# Designing a nanobody against Csm2

The surface this nanobody comes to cover is a helical patch where leucines, a valine, a proline and a phenylalanine lie among lysines and other polar residues. It belongs to Csm2, a CRISPR system Cms protein from Campylobacterales. All structures and binding changes described here come from calculation, with no laboratory measurement behind them.

Target sequence: MKNFDPDFKNTKKLANLFGEEAKRVANLLNDGGFRPDISTTQFRQFYEKILELNDKAQGLNKEEFDVKILPFVKLLNSKVQYSFSRRNCKENFVDMMKKSIDKVESGIELQNFKYFLEAIIGYMPKK

Starting nanobody: EVQLVESGGGLVQPGGSLRLSCAASDYTFSSLAMGWYRQAPGKGREFVAAIAPDGFAYYADSVKGRFTISRDNSKNTVYLQMNSLRAEDTAVYYCAAFYLSEPGILYWGQGTQVTVSS

Residues are numbered sequentially along each chain, without an antibody numbering scheme. Each mutant is built on and compared with the working design, the best one so far. At first that is the starting nanobody, which the calculation cannot place on the target with confidence.

Mutant 1. Changing the nanobody's Tyr58 to Phe in CDR2 and Gly104 to Ser in CDR3 is predicted to be damaging. One mutation removes a hydroxyl, and the other adds a small side chain to a flexible loop position. Neither design has a reliable placement, so no contact explains the difference.

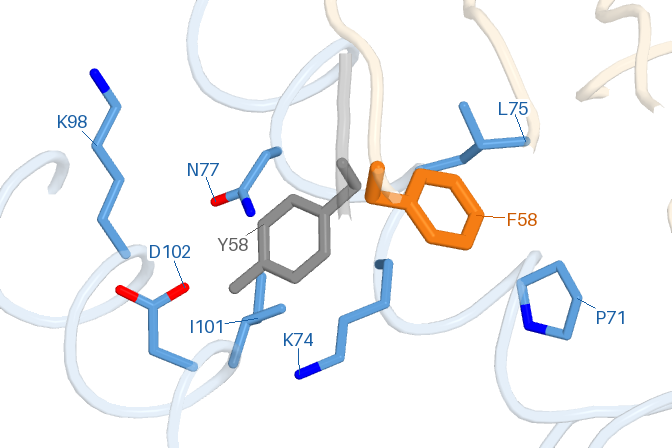
Tyr58 to Phe near the target's Pro71, Lys74 and Leu75, with the old side chain in gray, the new one in orange and target residues in blue. Only one of the repeated predictions is pictured each time, with dashes for its possible hydrogen bonds; the text counts only contacts that most of the models share.

Mutant 2. With Ala33 to Ser in CDR1 and Tyr58 to Arg, the nanobody comes out behind in the prediction. Both mutations add polarity, and arginine brings a positive charge. The binding mode remains uncertain, and the two effects cannot be separated.

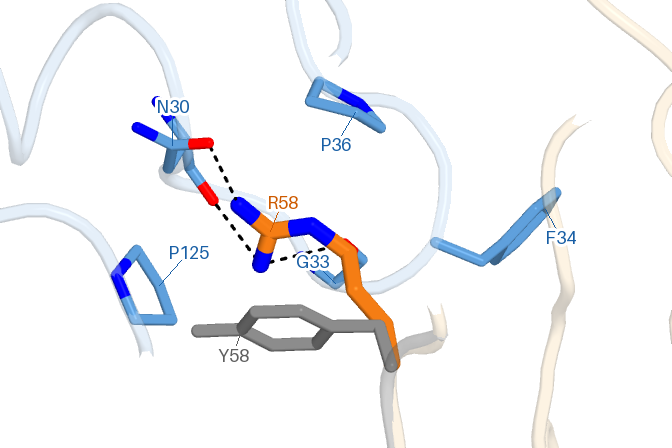
Tyr58 to Arg, shown with the target's Asn30, Phe34 and Pro36.

Mutant 3. Asp54 to Lys in CDR2, paired with Leu100 to Ala in CDR3, is disfavored by the calculation. The pair reverses a charge and trims a hydrophobic side chain to a methyl group. Again there is no dependable complex to interpret.

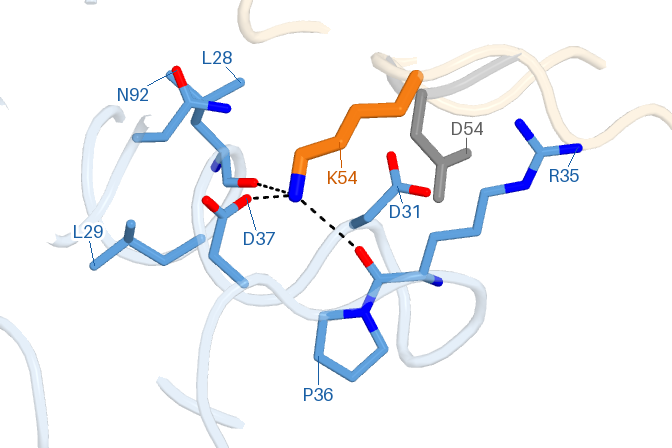
Asp54 to Lys, shown with the target's Asp31, Arg35 and Asp37.

Mutant 4. When Phe56 to Gln and Tyr58 to Arg are combined, predicted affinity falls. CDR2 trades two aromatic rings for flexible polar chains and still finds no convincing site. Both mutants carrying Arg58 have lost ground, though each has a second mutation that could be responsible.

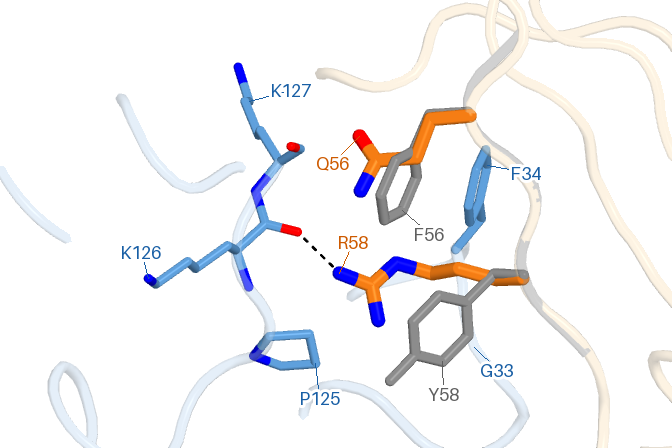
Phe56 to Gln and Tyr58 to Arg, with the target's Phe34, Pro125 and Lys126.

Mutant 5. Tyr58 to Trp, on its own, is predicted to be damaging. Tryptophan offers a broader aromatic face, but that is not enough to settle the nanobody on the target.

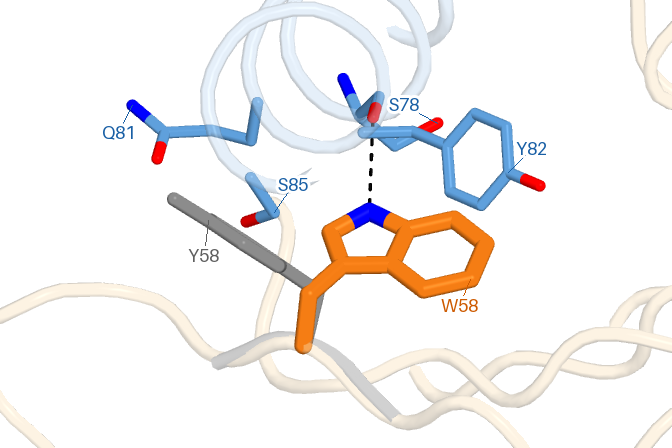
Tyr58 to Trp beside the target's Ser78, Gln81 and Tyr82.

Mutant 6. The calculation disfavors Gly104 to Trp. Replacing the smallest residue with the largest could restrict the shapes open to CDR3, although the placement is too uncertain to check this. The starting nanobody remains the working design.

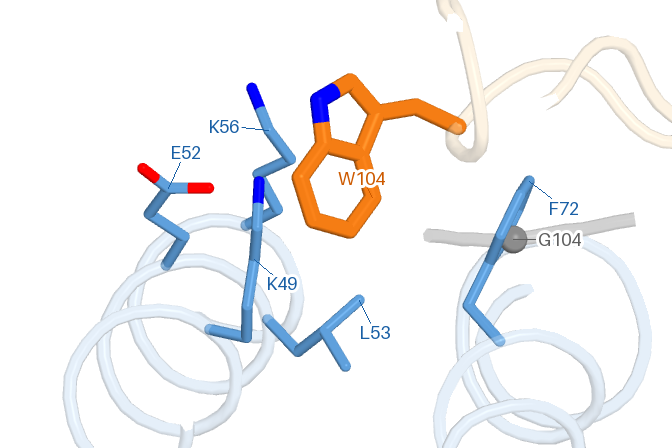
Gly104 to Trp, with the target's Glu52, Leu53 and Phe72.

Mutant 7. Tyr58 to Trp, this time with Phe98 to Leu in CDR3, comes out far ahead in the prediction. A confident complex now appears, with the nanobody's Trp58 against the target's Pro71, Lys74 and Leu75, and its Leu98 against the target's Phe72. Since Trp58 alone did not help, the gain appears to need Leu98. Perhaps the smaller, branched side chain fits beside Phe72 where a rigid ring cannot. Both mutations enter the working design.

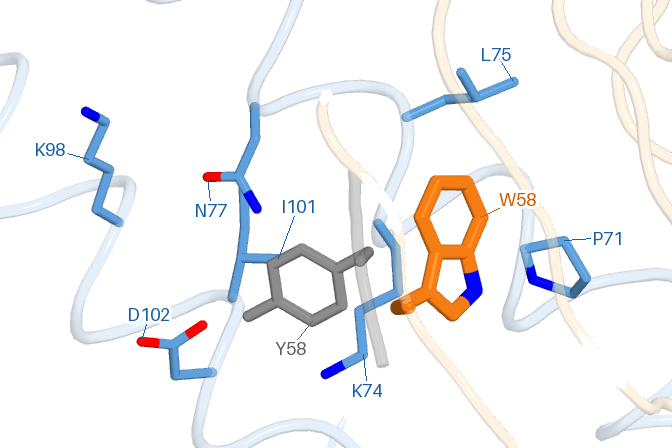
Tyr58 to Trp, with the target's Pro71, Lys74 and Leu75.

Mutant 8. Asp54 to Tyr together with Leu98 to Phe makes predicted affinity fall sharply. In the working design, Asp54 hydrogen-bonds to the target's Ser78 and Leu98 meets its Phe72, but the mutant has no trustworthy placement at all. The return of Phe98 is a likely cause, given the earlier designs that carried it, though the bulky Tyr54 may contribute.

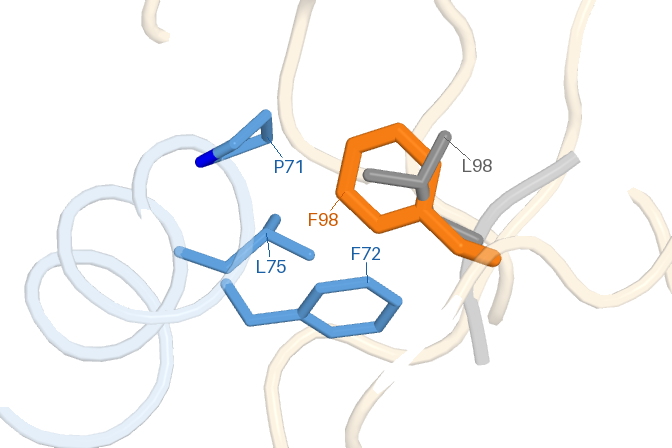
Leu98 to Phe, shown against the target's Pro71, Phe72 and Leu75.

Mutant 9. Leu100 to Phe is predicted to be advantageous. The leucine rests on the target's Leu75, Leu76 and Lys79 and forms a backbone hydrogen bond with its Lys49. Phenylalanine keeps all of this and also packs against Lys49. Lysine has a long hydrocarbon stem beneath its charge, so a broad ring plausibly suits this mix of leucines and lysines. Phe100 joins the working design.

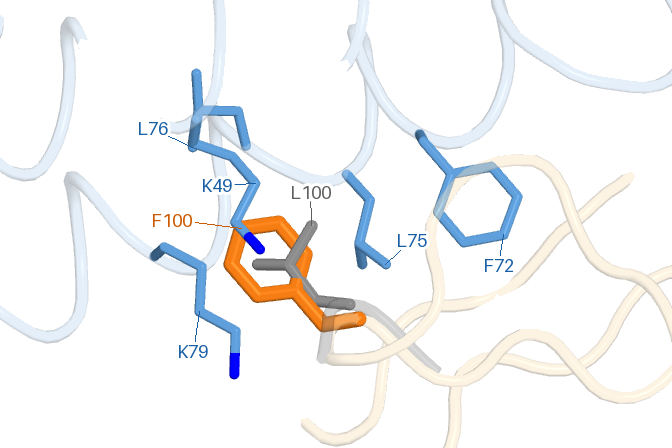
Leu100 to Phe among the target's Lys49, Leu75, Leu76 and Lys79.

Mutant 10. Combining Tyr99 to Ser and Phe100 to Leu in CDR3 puts the nanobody behind in the prediction. Position 99 only grazes the target's Phe72 with either side chain. Position 100 loses its hydrogen bond and packing, keeping just a faint contact with the target's Leu75. Leucine made fuller contact when Tyr99 was its neighbor, so the tyrosine may help hold the loop in shape.

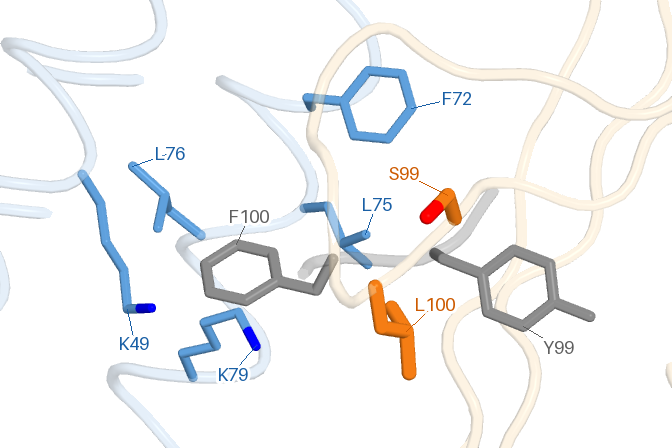
Tyr99 to Ser and Phe100 to Leu, with the target's Lys49, Phe72 and Leu75.

Mutant 11. Asp54 to Asn is predicted to be tolerated, with essentially no change in binding. The hydrogen bond to the target's Ser78 gives way to a glancing contact, which suggests that neither this bond nor the negative charge contributes much. The working design keeps Asp54.

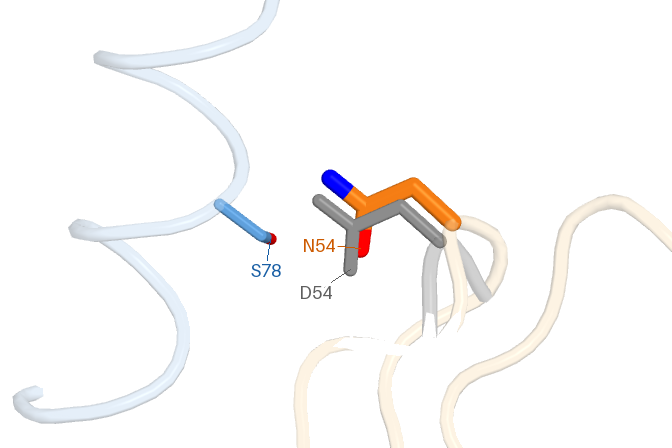
Asp54 to Asn next to the target's Ser78.

Mutant 12. After Phe100 to Glu, predicted affinity holds about level. Glutamate gives up the packing on the target's Leu75 and Leu76 and the backbone hydrogen bond, but forms salt bridges with Lys49 and Lys79 and still lies against the latter. Nearby, the nanobody's Pro103 swaps a backbone hydrogen bond to the target's Lys56 for packing on it. Charge pairing seems to make up for the lost hydrophobic contact. With no net gain, Phe100 stays.

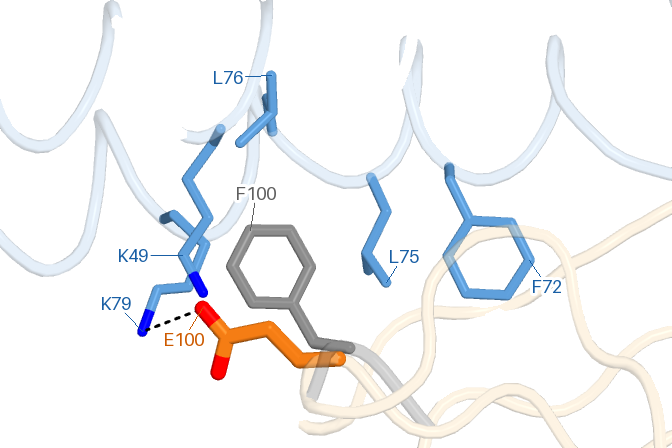
Phe100 to Glu, with the target's Lys49, Leu75 and Lys79.

Mutant 13. Trp58 to Tyr is favored by the calculation. Tryptophan covers the target's Pro71, Lys74 and Leu75, whereas tyrosine packs only on Lys74, and other contacts rearrange. The nanobody's Ala50 and Phe56 now reach Leu75, and its Phe100 reaches the target's Phe72. In exchange, Ala33 leaves Leu75, Phe100 stops packing on Lys49, and Pro103 loses its hydrogen bond to Lys56. The smaller ring may let the nanobody seat itself better on the hydrophobic patch. Tyr58 returns to the working design, which points to Leu98 as the source of the gain in mutant 7.

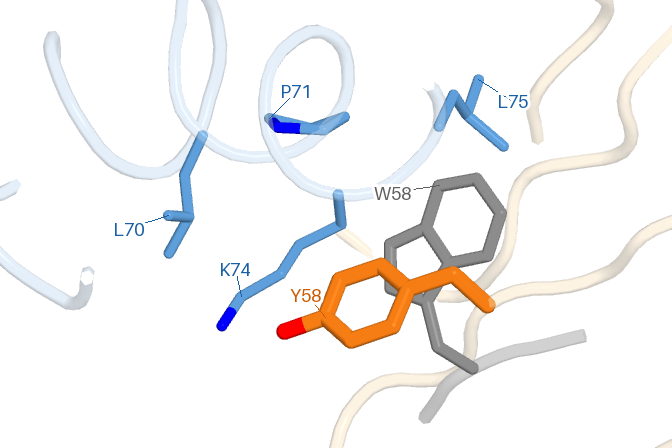
Trp58 to Tyr beside the target's Pro71, Lys74 and Leu75.

Mutant 14. Leu98 to Glu is predicted to be severely damaging. The contact with the target's Phe72 goes, along with any confident placement. Unlike position 100, this site has shown no lysine partner, so a carboxylate would probably be buried against hydrophobic surface without compensation.

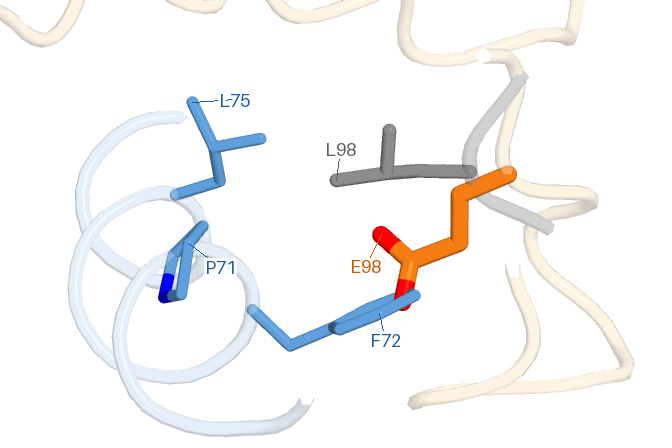
Leu98 to Glu, shown against the target's Pro71, Phe72 and Leu75.

Mutant 15. Phe100 to Trp comes out roughly even in the prediction. Tryptophan packs on the same target residues, Phe72, Leu75, Leu76 and Lys79, but the backbone hydrogen bond to Lys49 disappears. There seems to be room for the larger ring but no net benefit, and Phe100 is retained.

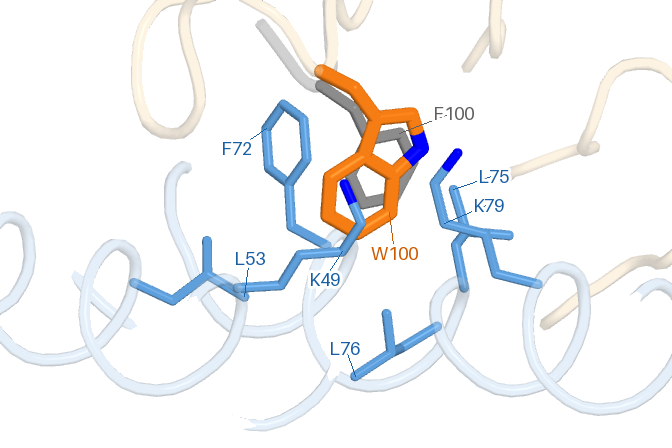
Phe100 to Trp among the target's Phe72, Leu75, Leu76 and Lys79.

The best design overall is mutant 13. It differs from the start only by Phe98 to Leu and Leu100 to Phe, yet it has a confidently modelled interface and is predicted to bind far better.

Final nanobody: EVQLVESGGGLVQPGGSLRLSCAASDYTFSSLAMGWYRQAPGKGREFVAAIAPDGFAYYADSVKGRFTISRDNSKNTVYLQMNSLRAEDTAVYYCAALYFSEPGILYWGQGTQVTVSS

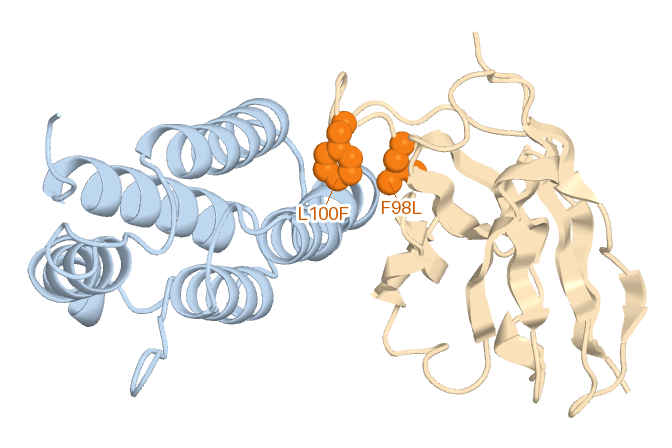
The whole complex, with Csm2 in pale blue, the nanobody in pale orange and the side chains that differ from the start as orange spheres.

Against this target, the predictions favor covering the hydrophobic patch around Phe72 and Leu75 with side chains of well-matched size. The nanobody's position 98 looks the most demanding: leucine suits it, while no design with phenylalanine or glutamate there is confidently placed. Position 100, facing both leucines and lysines, is more flexible. Phenylalanine is favored over leucine, and tryptophan or a salt-bridging glutamate does about as well as phenylalanine. With Leu98 and Phe100 in place, position 58 prefers tyrosine to tryptophan against the target's Lys74, and position 54 accepts aspartate or asparagine.

Other nanobody residues complete the modelled interface, though their individual contributions are untested. Ala50 and Phe56 cover the target's Leu75, with Phe56 extending to Asn77 and Ser78. Pro103 lies on the target's Glu52, Leu53 and Phe72, and Leu106 on its Lys68. From the framework, Phe47 meets the target's Pro71, while Tyr37 and Trp108 press on its Val67, with Tyr37 also hydrogen-bonding to that residue's backbone. The predictions favor keeping this largely hydrophobic and aromatic face, avoiding charge where it has no partner, and not assuming that a bigger ring will fit better.